Interviewer: How does a binder grip a site where greasy helical side chains lie right beside charged ones? That is the problem posed by this type II toxin-antitoxin system VapC family toxin from a Solirubrobacterales bacterium.

The target sequence is: MSVDGRVVLDASALLAYLNEEPGAELVKTALEGSVISSVNWLEVIQKMIPLGVTHEDLRRSLPEIEVAGFFEPHAAVAAAMREKTGHLGTSLADRACLAQALVEGVPVLTADRNLARAEVEVEVRLIR

The starting nanobody is: EVQLVESGGGLVQAGGSLRLSCVASGITSRRYYMAWYRQPPGNERDWVATILLITPEYADSVKGRFTVSRDNAKNTLYLQMNSLEPEDTATYYCWDKLYDIWGQGTLVTVSS

Modelled complex:
Amino acid sequence: MSVDGRVVLDASALLAYLNEEPGAELVKTALEGSVISSVNWLEVIQKMIPLGVTHEDLRRSLPEIEVAGFFEPHAAVAAAMREKTGHLGTSLADRACLAQALVEGVPVLTADRNLARAEVEVEVRLIR
Amino acid sequence: EVQLVESGGGLVQAGGSLRLSCVASGITSRRYYMAWYRQPPGNERDWVATILLITPEYADSVKGRFTVSRDNAKNTLYLQMNSLEPEDTATYYCWDKLYDIWGQGTLVTVSS
């Protein structure tokens, strides 16, 4: 199965791809033209640095992905979502991801089953 | 203690193929940045191929003939060498950036 159209990736989806975990092939089909919020990008970089992979290394390996800035409209949307998502234990970074997707009107790809249960006006798709 | 052990070298006729393996032991973290180098007799150690995350890169002299890959479940890095030439004769070493360690090498001899 492939993904048609632009998607927003969270850190779990991108890490699944980089680690060749279950669901990596679905992420690969969506990778060209995909977007990750700079907040979720931070999560990926932070995980990789202790493992000897620099930000520059990541960019070189992932030319297909757009890293989008996190700005005031995203902050407003992410804050508003807290009430609807708090029961799931979603982090600030999770809400940044959902906000990016809501603002762009596109779905999220994730490996996180709890995020996929979010009852927000964003389609959240599991990669496995 | 982390160790790398190469294997799969040997004598092969020009035009032949070999697959080298580099097995890691003592690993405590996932590895993302590994490479193959080779040292021809009487010469300096030369870069051959790198795998960084999911992206392979190759020296111009081996592009299209060699393929680097890995099997994370077996902690093994591979080098598939096709269309071998006498100039490919060398001791082949694997290297891991995170641990900054080398294997002991495996000799490949390509006869004309």
């Amino acid at each position: 199965m492939s993904v048609d159209g632009r998607v927003v990736l969270d850190a779990s989806a991108l890490l699944a791809y980089l680690n060749e975990e279950p669901g990596a092939e679905l992420v690969k089909t969506a990778l060209e033209g995909s977007v990750i919020s700079s907040v979720n990008w931070l999560e990926v970089i932070q995980k990789m640095i202790p493992l000897g992979v620099t930000h520059e290394d990541l960019r070189r390996s992932l030319p297909e992905i757009e890293v989008a800035g996190f700005f005031e409209p995203h902050a407003a949307v992410a804050a508003a979502m807290r009430e609807k998502t708090g029961h799931l234990g979603t982090s600030l970074a999770d809400r940044a991801c959902l906000a990016q997707a809501l603002v762009e009107g596109v779905p999220v790809l994730t490996a996180d089953r709890n995020l996929a249960r979010a009852e927000v006006e964003v389609e959240v798709r599991l990669i496995r | 203690e982390v160790q790398l052990v190469e294997s799969g070298g040997g004598l092969v006729q020009a035009g032949g193929s070999l697959r080298l393996s580099c097995v890691a032991s003592g690993i405590t973290s996932r590895r993302y940045y590994m490479a193959w180098y080779r040292q021809p007799p009487g010469n300096e150690r030369d870069w051959v191929a790198t795998i960084l995350l999911i992206t392979p890169e190759y020296a111009d002299s081996v592009k299209g003939r060699f393929t680097v890959s890995r099997d994370n479940a077996k902690n093994t890095l591979y080098l598939q060498m096709n269309s071998l030439e006498p100039e490919d004769t060398a001791t082949y070493y694997c290297w891991d950036k995170l641990y900054d360690i080398w294997g002991q090498g495996t000799l490949v001899t390509v006869s004309s």

Designer: It has to cover the greasy groups without burying unpaired charges. Every structure and outcome here is computed rather than measured. Numbering runs sequentially along each chain, without an antibody scheme. Swaps are always in the binder, and each design is compared with the template, the best so far.

Interviewer: Take glycine in place of Ser29, threonine in place of Leu53 and histidine in place of Ile54. On the target, Ser29 grazes Leu51, Leu53 rests against Leu18, Met48, Val53, Leu58 and Ser61, and Ile54 meets Tyr17 and Leu18. Might this design be expected to bind more poorly?

Designer: No, it should bind better, and it becomes the template. Gly29 makes no lasting contact and Thr53 keeps only the target's Leu18. His54 lies against the target's Tyr17 and Glu20 and hydrogen-bonds to the Tyr17 backbone, while the binder's Arg30 gains a salt bridge to Glu20. The polar contacts may outweigh the lost packing, but no single swap can take the credit.

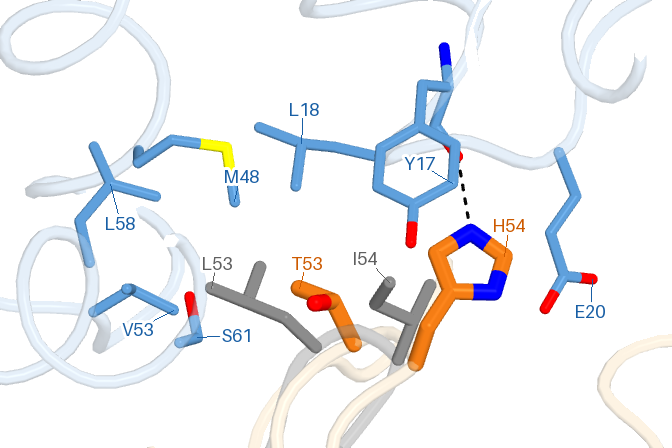
Threonine in place of Leu53 and histidine in place of Ile54 near target Tyr17, Leu18 and Glu20, with old side chains gray, new ones orange and target residues blue. Here and below, any dashes link polar atoms that lie close in one sampled model; a bond that most other predictions lack is treated as absent in the text.

Interviewer: Next come valine in place of Arg30, leucine in place of Pro56 and glutamine in place of Leu98. Besides its salt bridge, Arg30 touches the target's Asn19 and bonds to its backbone. Pro56 has no stable contact, and Leu98 meets the target's Leu51. Is this a stronger predicted partner?

Designer: Yes, a stronger one, and all three swaps carry forward. Val30 still touches Asn19, Gln98 still meets Leu51, and Leu56 stays off the target. The binder's framework Arg70 now pairs with Glu20, perhaps compensating for Arg30, and its Thr53 gains a hydrogen bond to the target's Ser61.

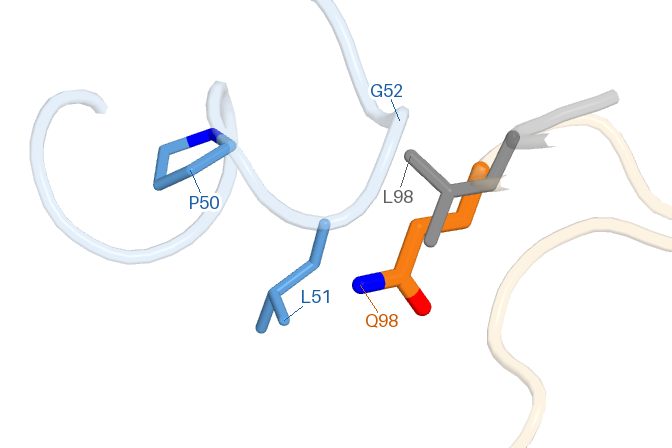
Glutamine in place of Leu98, beside target Pro50, Leu51 and Gly52.

Interviewer: Consider isoleucine in place of Tyr32, phenylalanine in place of Tyr33 and valine in place of Thr53. On the target, Tyr32 hydrogen-bonds to Asn19 and covers Met48, Leu51 and Val53, Tyr33 touches Asp57, and Thr53 contacts Leu18 and Ser61. Does this reduce predicted affinity?

Designer: Yes, sharply. Ile32 reaches only the target's Val53. Phe33 and the binder's Val53 keep their packing, but the bonds to Asn19 and Ser61 are gone. Losing the tyrosine's reach at position 32 is a plausible cause, though it isn't isolated here.

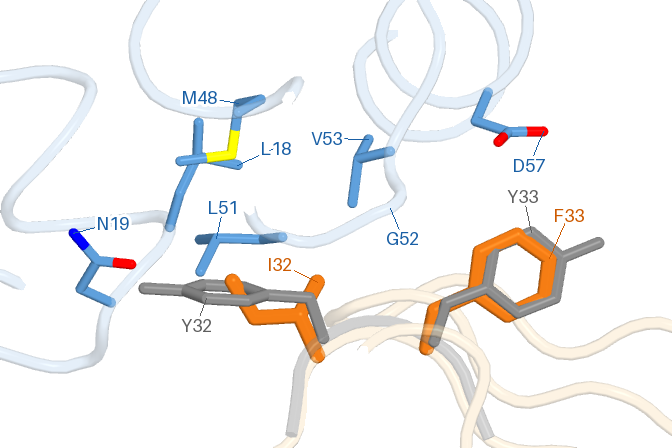
Isoleucine in place of Tyr32 and phenylalanine in place of Tyr33, near target Asn19, Met48, Val53 and Asp57.

Interviewer: At those same positions, with the same original contacts, take asparagine in place of Tyr32, arginine in place of Tyr33 and tryptophan in place of Thr53. Tell me plainly whether that helps or harms.

Designer: It harms predicted binding severely, leaving no reliable placement on the target. Asparagine is probably too short to cover the greasy patch, and tryptophan may crowd the target's Leu18.

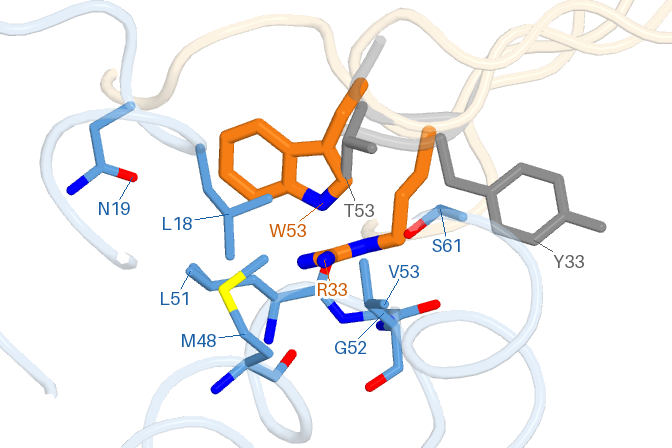
Tryptophan in place of Thr53 and arginine in place of Tyr33, laid onto the template's pose near target Leu18, Val53 and Ser61.

Interviewer: Does computed binding rise with phenylalanine in place of Tyr99, which has no lasting target contact?

Designer: No, it stays about flat, so the template keeps tyrosine. Phe99 is also off the interface, where the hydroxyl seems to matter little.

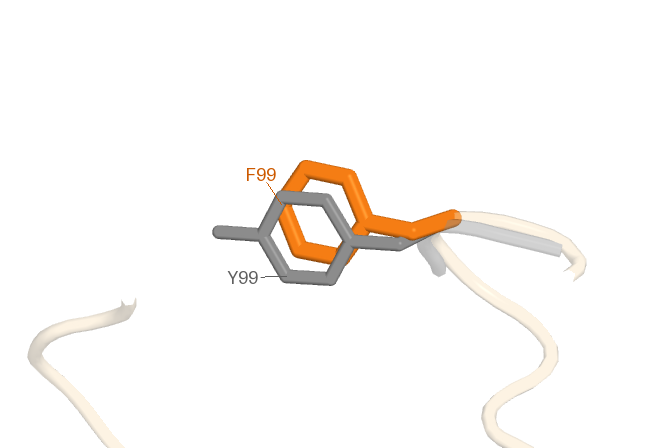
Phenylalanine in place of Tyr99, with no target residue near enough to draw.

Interviewer: Now take arginine in place of Tyr32, lysine in place of Leu52 and aspartate in place of His54. Tyr32 covers the greasy patch, Leu52 lies against the target's Val53, Asp57 and Ser61, and His54 meets its Tyr17 and Glu20. What happens to predicted affinity?

Designer: It falls steeply, and the complex can't be modelled with confidence. Arginine would bring charge onto a nonpolar surface, and aspartate could repel the target's Glu20.

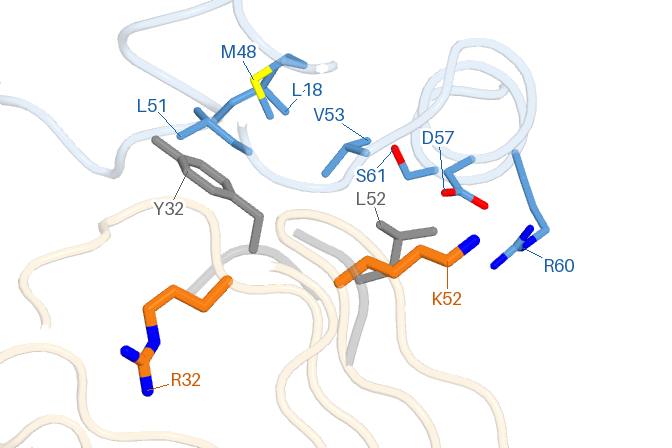
Arginine in place of Tyr32 and lysine in place of Leu52, laid onto the template's pose near target Met48, Leu51, Val53 and Asp57.

Interviewer: What about isoleucine in place of Tyr32, threonine in place of Lys97 and isoleucine in place of Gln98? Tyr32 and Gln98 both touch the target's Leu51, and Lys97 forms a salt bridge with its Asp57. Should we expect poorer binding?

Designer: Yes, far poorer, with no dependable binding arrangement. Threonine cannot supply that charge pair, and extra hydrocarbon at position 98 apparently doesn't make up for losing both lysine and tyrosine.

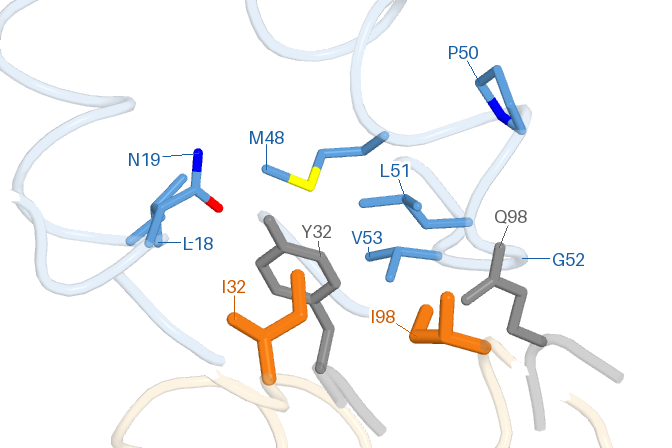
Isoleucine in place of both Tyr32 and Gln98, near target Asn19, Met48 and Leu51.

Interviewer: Suppose we have arginine in place of Leu52, serine in place of Thr55 and tryptophan in place of Lys97. Leu52 and Lys97 both meet the target's Asp57, while Thr55 touches its Ser61 and bonds to that residue's backbone. Does the target get a stronger partner?

Designer: No, a much weaker one is predicted, and its position is uncertain. Tryptophan removes the charge facing Asp57, and arginine at position 52 seems unable to stand in for it.

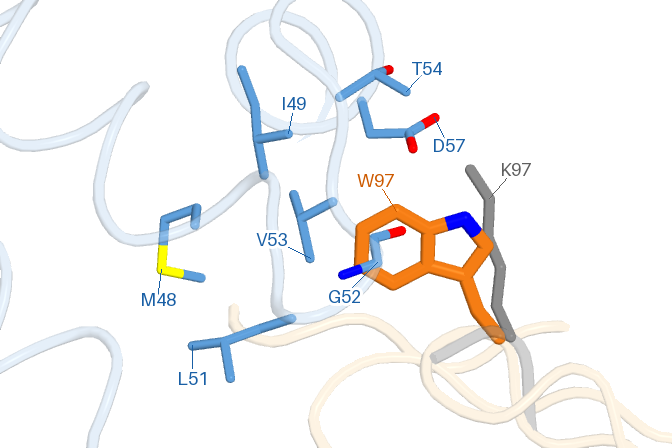
Tryptophan in place of Lys97, laid onto the template's pose near target Gly52, Val53 and Asp57.

Interviewer: Then there is lysine in place of Leu52, threonine in place of His54 and histidine in place of Lys97. The originals contact the target's Val53, Tyr17 and Asp57 respectively, among others. Is predicted affinity reduced?

Designer: Yes, greatly, and no trustworthy complex emerges. Histidine is shorter than lysine and mostly neutral, so it probably pairs poorly with Asp57, although the other swaps may contribute.

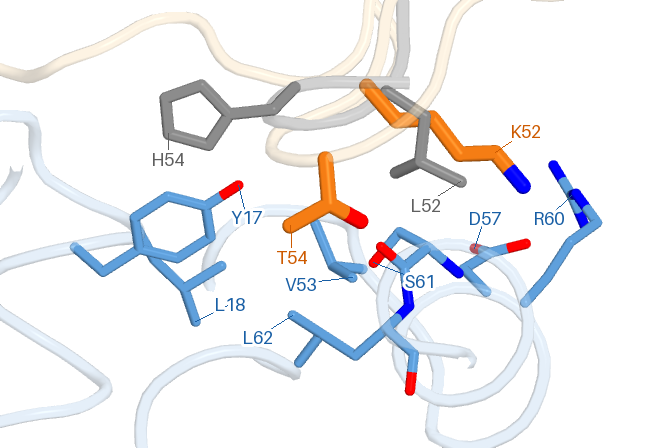
Threonine in place of His54 and lysine in place of Leu52, laid onto the template's pose near target Tyr17, Val53 and Asp57.

Interviewer: Met34 makes no stable contact with the target. Does valine in place of Met34 help or harm?

Designer: It helps predicted binding, and this design becomes the template. Val34 stays off the target too. The binder's Val30 gains contact with the target's Glu20, while Thr53 loses its bond to the target's Ser61. These shifts don't clearly explain the gain. Position 34 usually faces a nanobody's core, so valine may adjust how the loops sit.

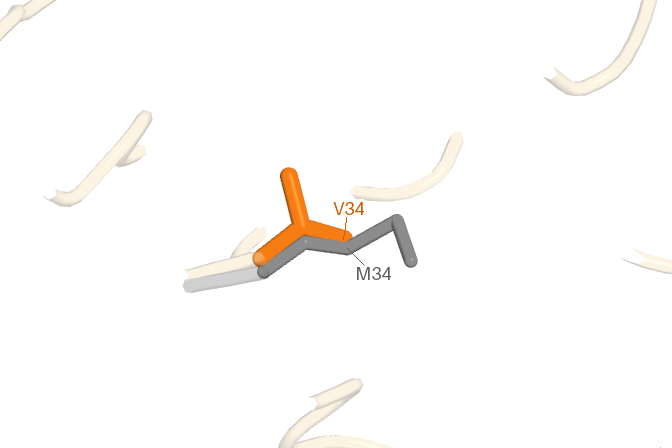
Valine in place of Met34, with no target residue within drawing range.

Interviewer: Take serine in place of Tyr32, lysine in place of Tyr33 and serine in place of Thr55. On the target, the originals meet Asn19 and the greasy patch, Asp57, and Ser61 respectively. Does modelled binding rise?

Designer: No, it falls. Ser32 only brushes the tyrosine's former partners, while Ser55 preserves the threonine's contacts. Lys33 forms a salt bridge with Asp57, but the binder's Lys97 loses its own. The charge pair merely changes hands, which probably can't offset the uncovered patch.

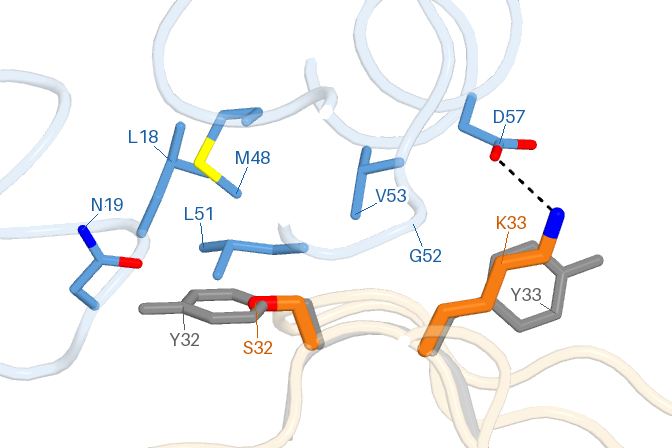
Serine in place of Tyr32 and lysine in place of Tyr33, near target Asn19, Met48, Leu51 and Asp57.

Interviewer: Consider tyrosine in place of Val30, alanine in place of Leu52 and histidine in place of Lys97. Val30 touches the target's Asn19 and Glu20. Leu52 and Lys97 meet its Asp57, and Lys97 now also bonds to its Gly52 backbone. Where does predicted affinity go?

Designer: Far down, without a credible docking position. Alanine may leave a gap and histidine probably forfeits the salt bridge, so tyrosine's own effect is unclear.

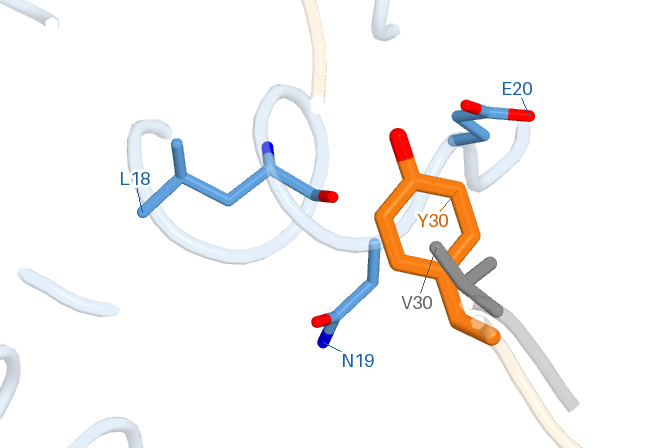
Tyrosine in place of Val30, laid onto the template's pose near target Leu18, Asn19 and Glu20.

Interviewer: Thr53 rests against the target's Leu18. Might proline in place of Thr53 be expected to weaken binding?

Designer: Yes, much weaker binding is expected, and the placement becomes unreliable. Proline restricts the backbone and lacks an amide hydrogen, so it may distort the CDR2 loop that carries the neighbouring contacts.

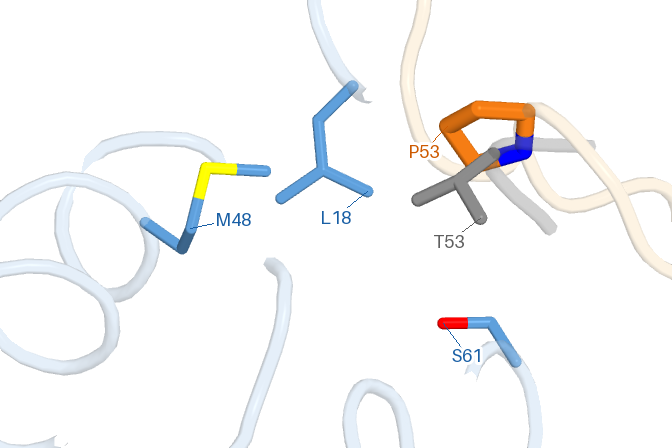
Proline in place of Thr53, near target Leu18, Met48 and Ser61.

Interviewer: Could you check whether glutamate in place of Tyr32 makes a stronger partner? The tyrosine still bonds to the target's Asn19 and covers its Met48, Leu51 and Val53.

Designer: It makes a far weaker predicted partner, with no settled complex. This swap stands alone, so the position itself matters. Glutamate would remove the ring and press a charge against hydrophobic side chains.

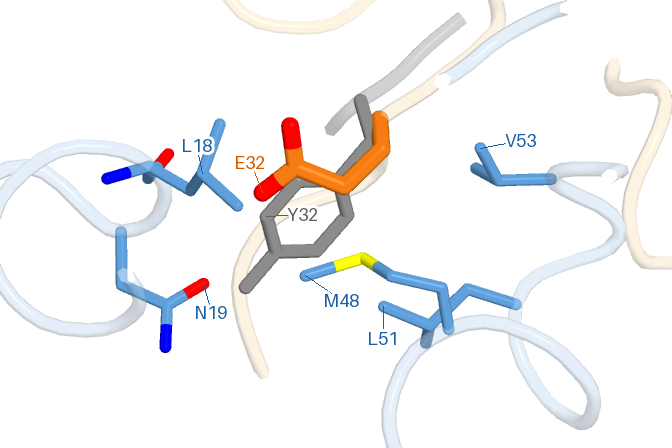
Glutamate in place of Tyr32, near target Asn19, Met48, Leu51 and Val53.

Interviewer: Does phenylalanine in place of Leu52, which touches the target's Val53, Asp57 and Ser61, lower predicted affinity?

Designer: Yes, by a lot. Phe52 keeps Asp57 and Ser61 but trades the target's Val53 for its Arg60. The binder's Thr53 picks up that valine and bonds to Ser61, yet Thr55 loses its bond to the Ser61 backbone and Val30 leaves the target's Glu20. The larger ring seems to shift the fit, so hydrophobicity alone isn't enough.

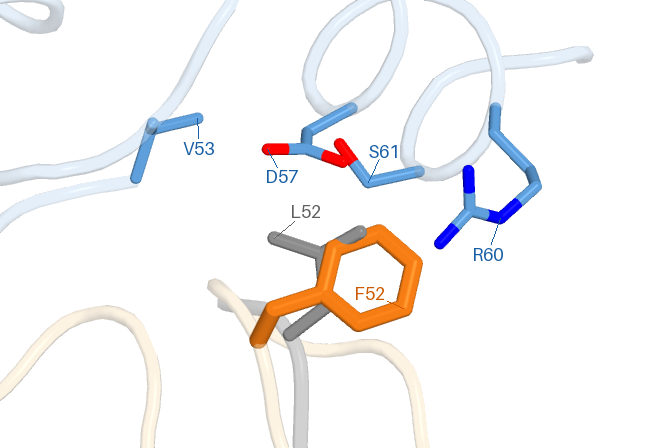
Phenylalanine in place of Leu52, among target Val53, Asp57, Arg60 and Ser61.

Interviewer: Take alanine in place of Val30, tryptophan in place of Tyr32 and arginine in place of Leu52. The first two originals share the target's Asn19, and the latter two its Val53. Help or harm?

Designer: Heavy harm is predicted, and the binder finds no convincing seat. Tryptophan is aromatic, but it lacks tyrosine's hydroxyl and may be too wide. Arginine at position 52 could equally be responsible.

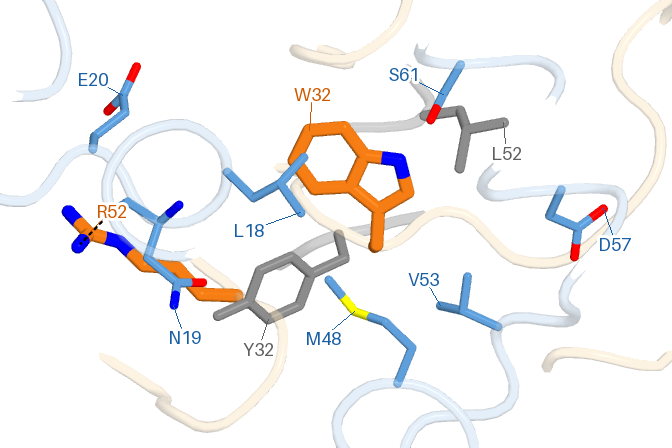
Tryptophan in place of Tyr32 and arginine in place of Leu52, near target Asn19, Met48, Val53 and Asp57.

Interviewer: Now serine in place of Val30, leucine in place of Thr53 and leucine in place of Glu57. On the target, Val30 meets Asn19 and Glu20, Thr53 meets Leu18, and Glu57 forms a salt bridge with Arg60. Does computed binding rise?

Designer: No, it drops sharply, and the arrangement is unresolved. Leucine at position 57 cannot pair with Arg60, which is one likely cost. The starting design accommodates Leu53, so that swap is hard to blame alone.

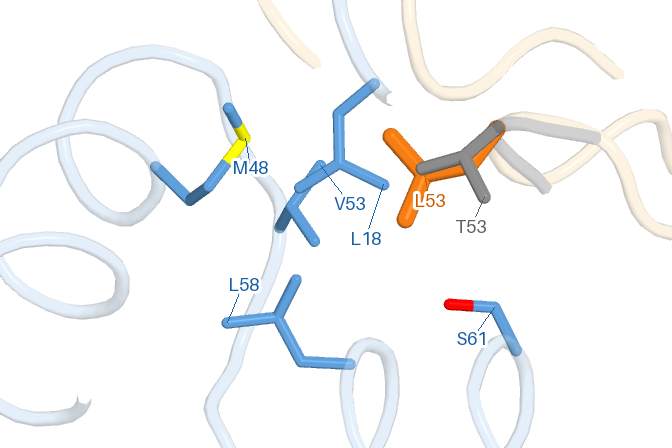
Leucine in place of Thr53, near target Leu18, Met48, Val53 and Leu58.

Interviewer: Which design comes out best overall?

Designer: The template carrying Gly29, Val30, Val34, Thr53, His54, Leu56 and Gln98. It is predicted to bind far better than the start, with moderate confidence in its interface.

Its sequence is: EVQLVESGGGLVQAGGSLRLSCVASGITGVRYYVAWYRQPPGNERDWVATILTHTLEYADSVKGRFTVSRDNAKNTLYLQMNSLEPEDTATYYCWDKQYDIWGQGTLVTVSS

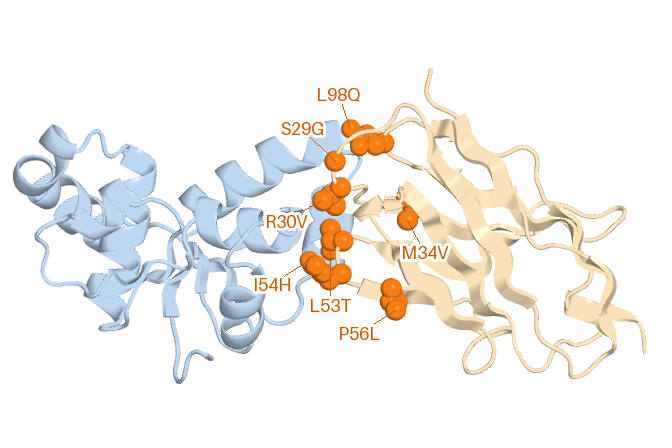
The whole final complex, with the target pale blue, the binder pale orange and side chains that differ from the start as orange spheres.

Interviewer: So what does this target want from a binder?

Designer: The predictions favor tyrosine at binder position 32, covering the target's Met48, Leu51 and Val53 while bonding to Asn19. In CDR2 they favor leucine at 52, threonine at 53 against the target's Leu18, histidine at 54 for its Tyr17 backbone, and a small hydroxyl side chain at 55 for its Ser61. Valine at 34 seems to help indirectly.

Around these they favor complementary charges, with the binder's Lys97, Glu57 and Arg70 facing the target's Asp57, Arg60 and Glu20 respectively, though no swap tests those pairs alone. They argue against glutamate at 32, phenylalanine at 52 and proline at 53 and, less directly, against shrinking Tyr32, putting charge at 52 or giving up the salt bridges to Asp57 and Arg60.